# Editing an antibody Fv against a Bacteroidota toxin

The starting design is an antibody Fv that sits across a patch of helix, strand and loop on a toxin from Bacteroidota. All structures and binding outcomes here are computed, not measured.

Target sequence: MTKEEVELFLQEFRAKISANIGGVGIIIKRERTANLQTMLDLELTNVTVREHLKNLSYKDYYKGPAKDSNGGADLWEFGKKIKNKEIYIKITLGSFGKPVICISFHYPVRPIKYPLK

Starting design: VH: QVQLVETGGGLVQPGGSLRLSCEASEIIIEDYDMTWVRQAPGKGLEWVSLIDSNGDISLSDSLKGRFTVSRDNSKNTMNLEMNSLRAGDTAVYYCARDGDISDYALDVWGQGTTVTVSS VL: AIQLTQSPSSLSASVGDRVTITCQATHDIIAPANWYQQKPGKAPKLLIYDTNNLQTGVPSRFSGSGFGTTFTFTISSLQPEDIATYFCHQPGYNGTIFGPGTKVEIK

Folding the sequences together gives this model.
Amino acid sequence: MTKEEVELFLQEFRAKISANIGGVGIIIKRERTANLQTMLDLELTNVTVREHLKNLSYKDYYKGPAKDSNGGADLWEFGKKIKNKEIYIKITLGSFGKPVICISFHYPVRPIKYPLK
Amino acid sequence: QVQLVETGGGLVQPGGSLRLSCEASEIIIEDYDMTWVRQAPGKGLEWVSLIDSNGDISLSDSLKGRFTVSRDNSKNTMNLEMNSLRAGDTAVYYCARDGDISDYALDVWGQGTTVTVSS
Amino acid sequence: AIQLTQSPSSLSASVGDRVTITCQATHDIIAPANWYQQKPGKAPKLLIYDTNNLQTGVPSRFSGSGFGTTFTFTISSLQPEDIATYFCHQPGYNGTIFGPGTKVEIK
């Protein structure tokens, strides 16, 4: 992936969030226990996580796009330091007319690489 | 259906070498994190190694220096080179794929290939 | 030292019984748990991923839960085909770790 390809994805991701596509713009999968536990540990809310996700840059890129075996939109992986902790982030644009989705937002269980940093 | 098939197992003497291969069908192996897991007779599962979609390799600390893992993208295979084999390396060796949605769950497994190290 | 324990190590129950297996991590890394079924002579099969999500094609009698370092796997109504060993699993830094397994048998 090039810087330009990652930036194009992030532009579309932010645009869907800001336009409140699907009524809310973004769904954060809080029901996944690692996501909820990380948000509680760092005292983050949906609002603060949304702002962190909107501030992703190409330098935060880790891997992707990867095909979703369930037929959804492609999966993109990032890492970002938030409150001095490295956080693993997996996001997708979601379906047409529906919000973008943050699937993973938790501490990494494997090293994150930053090929564009 | 995504399938993983391990080959290359067999009987080998202590100190010997063996090469295992995992061939994938219906996926491009390069797009996934791929894992070797072994199971000694009557024992549990033990992680051996991983090669990620970027080509970065992790090996179990106890196996470093004796085992190496590689990927041949032209053949769509992952390989495990085993050297200086010991009786404790006797096991069924599985290759497995990390799932695309799950965070490091192994959603596809091969049937395994058996390695027997016997003096 | 990163380790997973499982309790019990084995159990025997009747068809229709509720079966519960506990997995305990000894490390402080926040990570989900996964659960695998292994029938004799077969490869492991993923049942539960990310602590509480059912893998596609897995019967709804299987479930998982947990938070922090303690995780639970449940079979709501044990069936004859559920005879197997069940493993918990957490990915770890520089590798992954499996629990020792729980052997489930029918009385």

Binder residues carry the prefix H: (heavy chain) or L: (light chain), and target residues have none. Numbering is sequential along each chain and follows no antibody scheme.

CDR-H3 lies at the centre of the interface, where H:D103 forms salt bridges with R32 and K90 and hydrogen bonds with S104 and H106. CDR-L3 runs along the loop from V109 to P111, while L:I30 and L:F67 rest against the helix around Q37. Each round edits the template, meaning the best design so far.

## Round 1: L:N52F

L:N52, in CDR-L2, only grazes E31 and T33. The L:N52F variant looks like a worse binder than the template in the model.

The phenylalanine lies against both residues, but an acid and a hydroxyl probably make poor partners for a nonpolar ring. The asparagine stays.

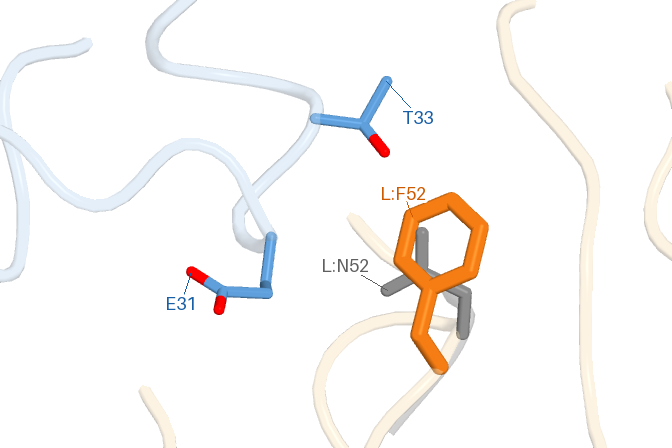
L:N52F beside E31 and T33, with the old side chain in gray, the new one in orange and target residues in blue. Throughout, dashed lines are the polar contacts of just the one model drawn; the text counts only contacts that most of the models share.

## Round 2: L:G92I and L:Y93W

In CDR-L3, L:G92 brushes V109 and R110. L:Y93 leans on R110 and P111 and shares a backbone hydrogen bond with V109. The double variant is predicted to bind more avidly than the template.

The backbone of L:I92 bonds to R110, L:W93 covers P108 through P111, and the backbone bond to V109 passes to L:N94. The salt bridges from H:D33 to K63 and H:D98 to R110 disappear. Broader coverage of the loop may outweigh these losses, though this round cannot divide the credit. Both edits are kept.

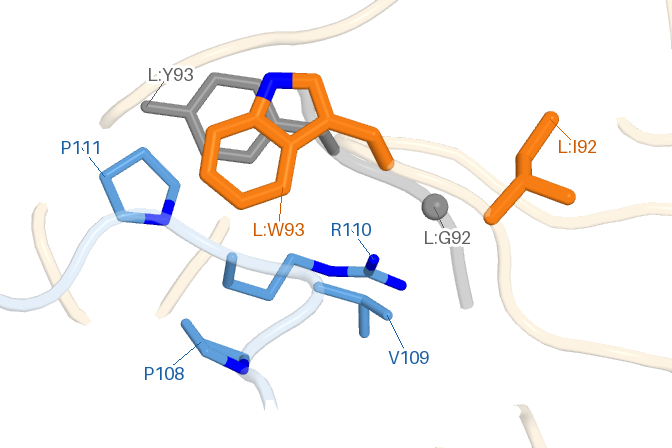
L:G92I and L:Y93W with P108, V109, R110 and P111.

## Round 3: H:Y104W

In the current template, H:Y104 of CDR-H3 rests against H106 and V109. H:Y104W is expected to improve binding.

The tryptophan keeps those partners and also reaches Y88, P108 and R110. Its larger indole ring probably fills more of this surface of rings and aliphatic carbons. The edit is carried forward.

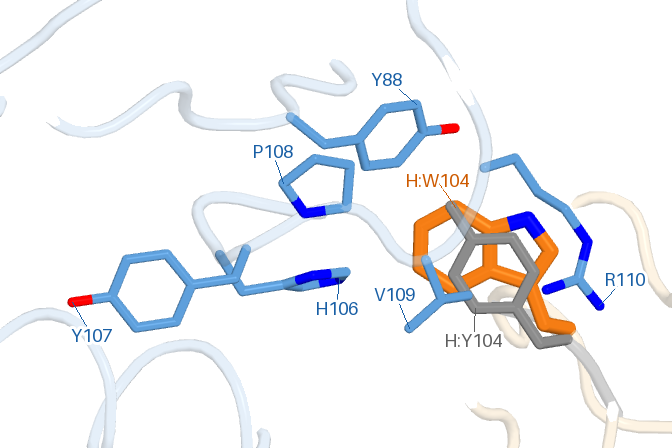
H:Y104W with Y88 and the stretch from H106 to R110.

## Round 4: H:D56G and L:D50E

H:D56, in CDR-H2, forms a salt bridge with K113, and L:D50, in CDR-L2, forms one with R32. In the model, this variant looks like neither a better nor a worse binder than the template.

The glycine has no lasting contact with the target, and the longer glutamate touches R32 without bridging to it. Either these salt bridges contribute little or the edits offset each other. Neither edit is kept.

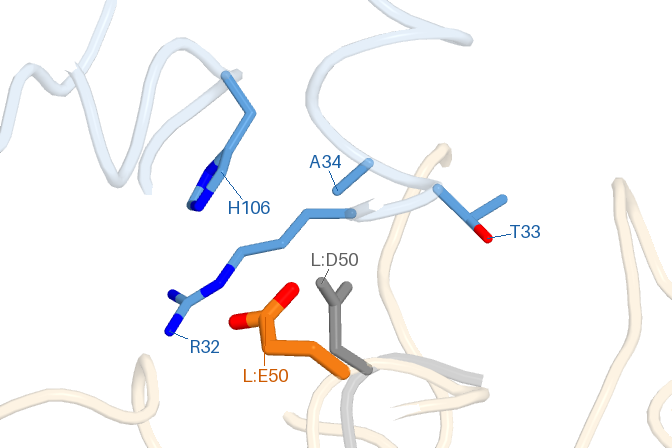
L:D50E with R32, T33, A34 and H106.

## Round 5: L:W93Y

L:W93 spans P108 through P111, and this edit restores tyrosine while leaving L:I92 in place. The variant is predicted to bind less avidly than the template.

Tyrosine still meets V109, R110 and P111 but misses P108. This comparison isolates position 93 and suggests that the indole's reach matters in its own right. Tryptophan stays.

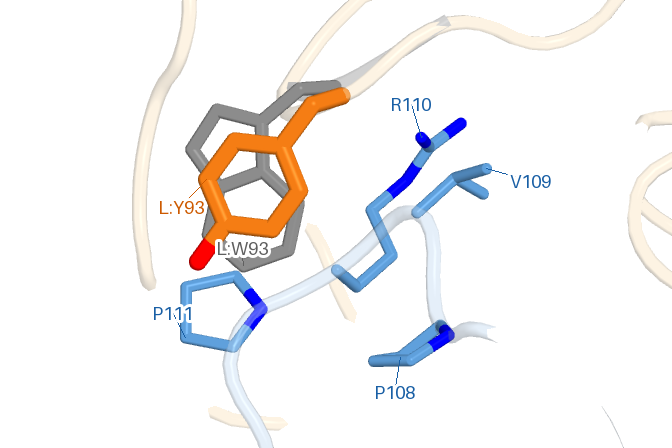
L:W93Y with P108, V109, R110 and P111.

## Round 6: L:N52L and L:W93E

L:N52 lightly contacts E31 and T33, while L:W93 covers the loop from P108 to P111. Together, the edits are expected to weaken binding greatly.

Leucine settles against E31 and T33, but glutamate only skims V109, R110 and P111. H:W104 also loses P108. Giving up the aromatic surface is a plausible cause, although the leucine may share the blame. Both edits are discarded.

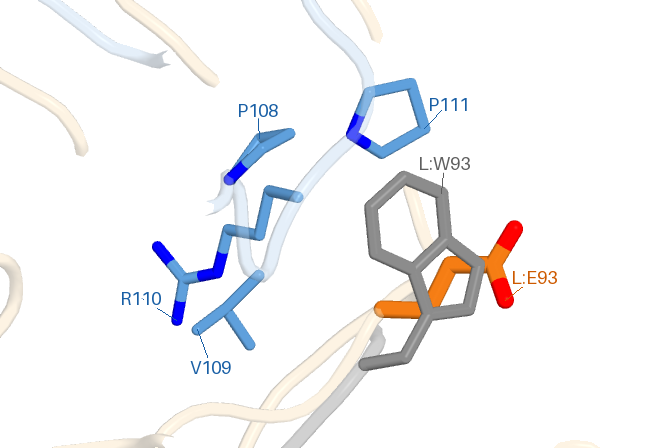
L:W93E with P108, V109, R110 and P111.

## Round 7: H:Y32R

H:Y32, in CDR-H1, makes no consistent contact with the target. The H:Y32R variant looks like a better binder than the template in the model.

The arginine makes none either, so direct contacts do not explain the result. Elsewhere, H:S53 now bonds to Y62 and touches K63, and H:D100 meets D68, which suggests an indirect effect on neighbouring loops. The edit joins the template.

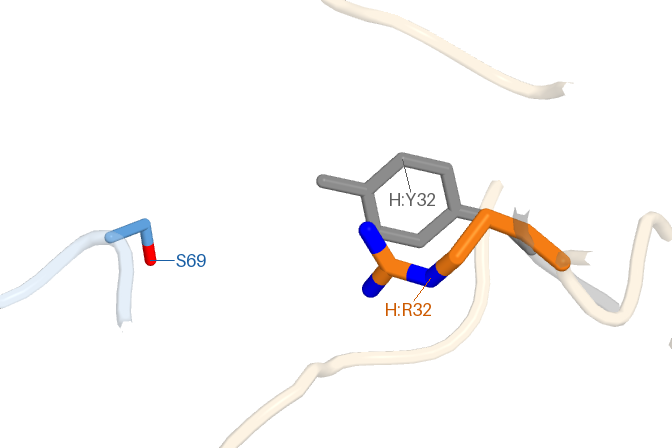
H:Y32R shown with S69.

## Round 8: L:W93F

This edit puts phenylalanine where L:W93 lies along P108 through P111. The variant is predicted to bind less avidly than the template.

The smaller ring retains V109 and R110 but reaches neither proline. Aromatic character alone seems insufficient here, and the template is unchanged.

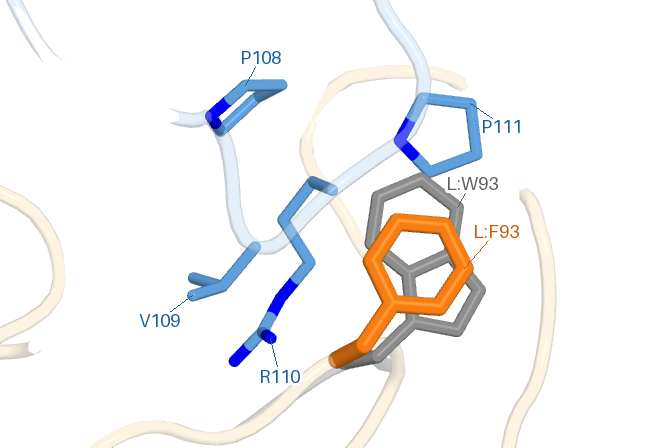
L:W93F with P108, V109, R110 and P111.

## Round 9: H:D56T

H:D56 still forms its salt bridge with K113. H:D56T is expected to improve binding.

Threonine gives up the bridge and finds no lasting partner. In the light chain, L:N94 gains contact with P111 and the L:G68 backbone bonds to Q37, while L:T51 stops resting against T33. The benefit may come from a small shift in how the Fv sits. Together with round 4, this suggests that the K113 bridge is dispensable. The edit is kept.

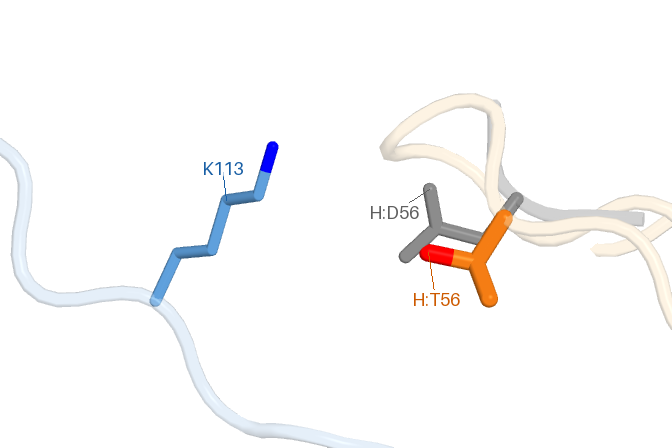
H:D56T shown with K113.

## Round 10: H:D52V and H:D103Q

H:D52, in CDR-H2, just grazes P111. H:D103 bridges R32 and K90 and bonds to S104 and H106. In the model, this variant looks like a far worse binder than the template.

Valine meets R110, while glutamine trades the aspartate's whole network for contact and a hydrogen bond with Y88. Other CDR-H3 contacts go too. Losing the negative charge between R32 and K90 is the likeliest cause, but the edits are not tested separately. Neither is kept.

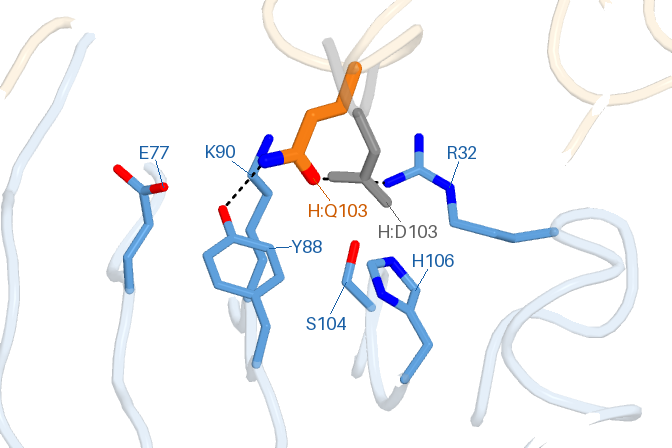
H:D103Q with R32, E77, Y88, K90, S104 and H106.

## Round 11: H:L50E

H:L50, in CDR-H2, lies against R110. The H:L50E variant is predicted to bind far less avidly than the template.

Glutamate forms a salt bridge with R110, but H:D33 loses its own and pairs with K63. The hydrogen bonds from H:S53 to K63 and H:N54 to Y62 also disappear. The new acid seems to displace an existing partner, and it may be costly to shield from water. Leucine stays.

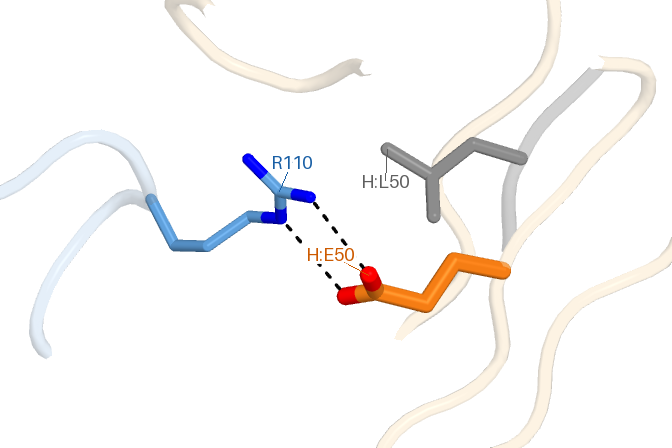
H:L50E beside R110.

## Round 12: H:W104Y

H:W104 contacts Y88, H106, P108, V109 and R110. Returning it to tyrosine is expected to weaken binding greatly.

Tyrosine holds only V109 and R110, and the backbones of H:I101 and H:S102 lose their bonds to K90. In agreement with round 3, the indole appears to fill this site better, and it may also steady CDR-H3. Tryptophan is retained.

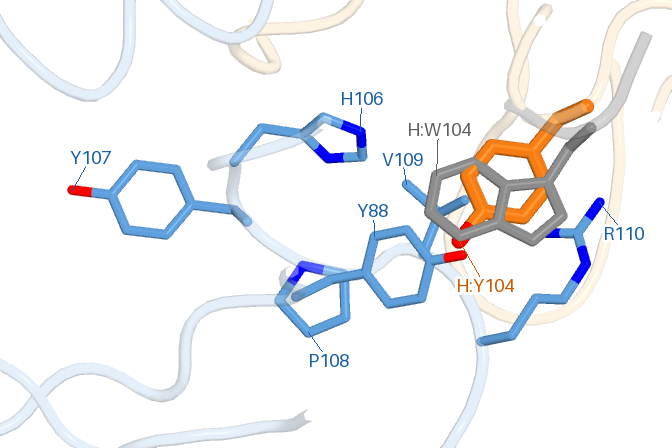
H:W104Y with Y88 and the stretch from H106 to R110.

## Round 13: L:W93F

The edit from round 8 recurs on a template that now carries H:D56T, with L:W93 still covering P108 through P111. In the model, the variant looks like a far worse binder than the template.

Phenylalanine again misses both prolines. The backbone bonds from H:S102 to K90 and L:G68 to Q37 are also lost, which may explain the larger penalty. Tryptophan stays.

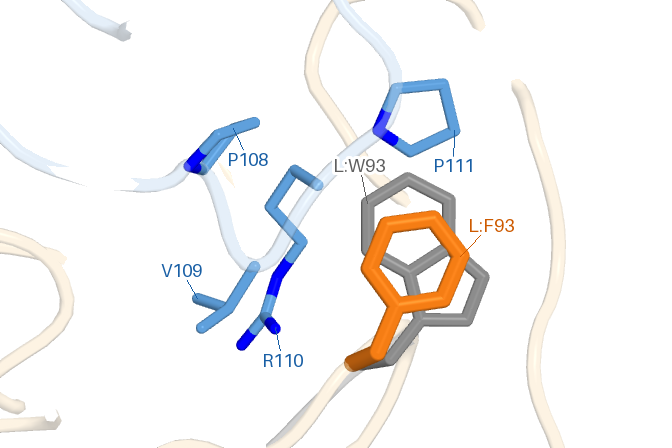
L:W93F with P108, V109, R110 and P111.

## Round 14: L:N94T

L:N94, in CDR-L3, shares a backbone hydrogen bond with V109 and rests against P111. The L:N94T variant is predicted to bind far less avidly than the template.

Threonine makes no lasting target contact, and the V109 bond shifts back to position 93. Its branched side chain may disfavor the loop shape that asparagine allows. The edit is discarded.

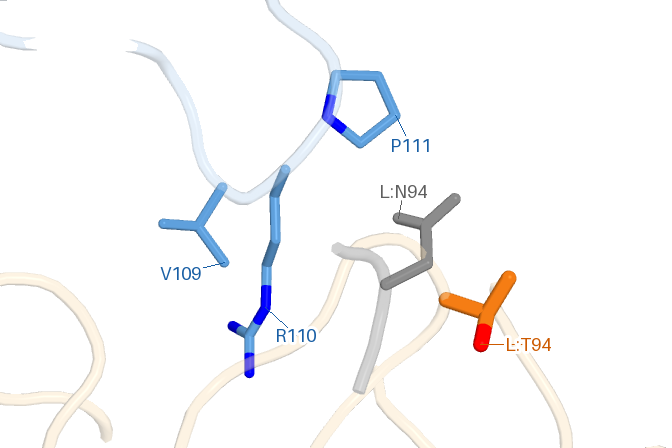
L:N94T with V109, R110 and P111.

## The best design

The best design is the template from round 9, carrying H:Y32R, H:D56T, H:Y104W, L:G92I and L:Y93W. It is predicted to bind far better than the starting design, and its interface is modelled with confidence.

Final design: VH: QVQLVETGGGLVQPGGSLRLSCEASEIIIEDRDMTWVRQAPGKGLEWVSLIDSNGTISLSDSLKGRFTVSRDNSKNTMNLEMNSLRAGDTAVYYCARDGDISDWALDVWGQGTTVTVSS VL: AIQLTQSPSSLSASVGDRVTITCQATHDIIAPANWYQQKPGKAPKLLIYDTNNLQTGVPSRFSGSGFGTTFTFTISSLQPEDIATYFCHQPIWNGTIFGPGTKVEIK

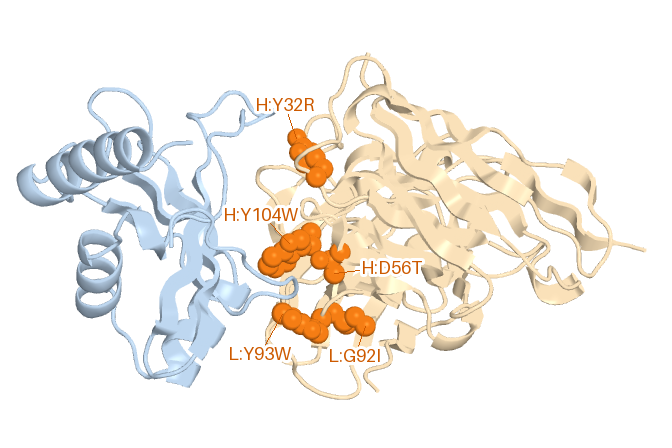
The final complex, with the target in pale blue, the binder in pale orange and side chains that differ from the start as orange spheres.

## What this target wants

The predictions favor large aromatic surfaces along the target's P108 to P111 loop. Tryptophan outperforms tyrosine at H:104, and both tyrosine and phenylalanine at L:93. They also favor asparagine at L:94, whose backbone pairs with V109, and leucine at H:50 against R110. Aspartate at H:103, between R32 and K90, appears central, though it is only changed alongside another edit.

Away from this core, the predictions favor H:R32 and H:T56, apparently for indirect reasons. L:I92 accompanies an improvement but is never tested alone.

The changes to avoid, by these predictions, are shrinking either tryptophan, placing threonine at L:94, putting a nonpolar ring at L:52 and adding an acid at H:50. A salt bridge alone is a poor guide on this target, since predicted binding falls with the new one from H:E50 and rises when H:D56T removes the one to K113.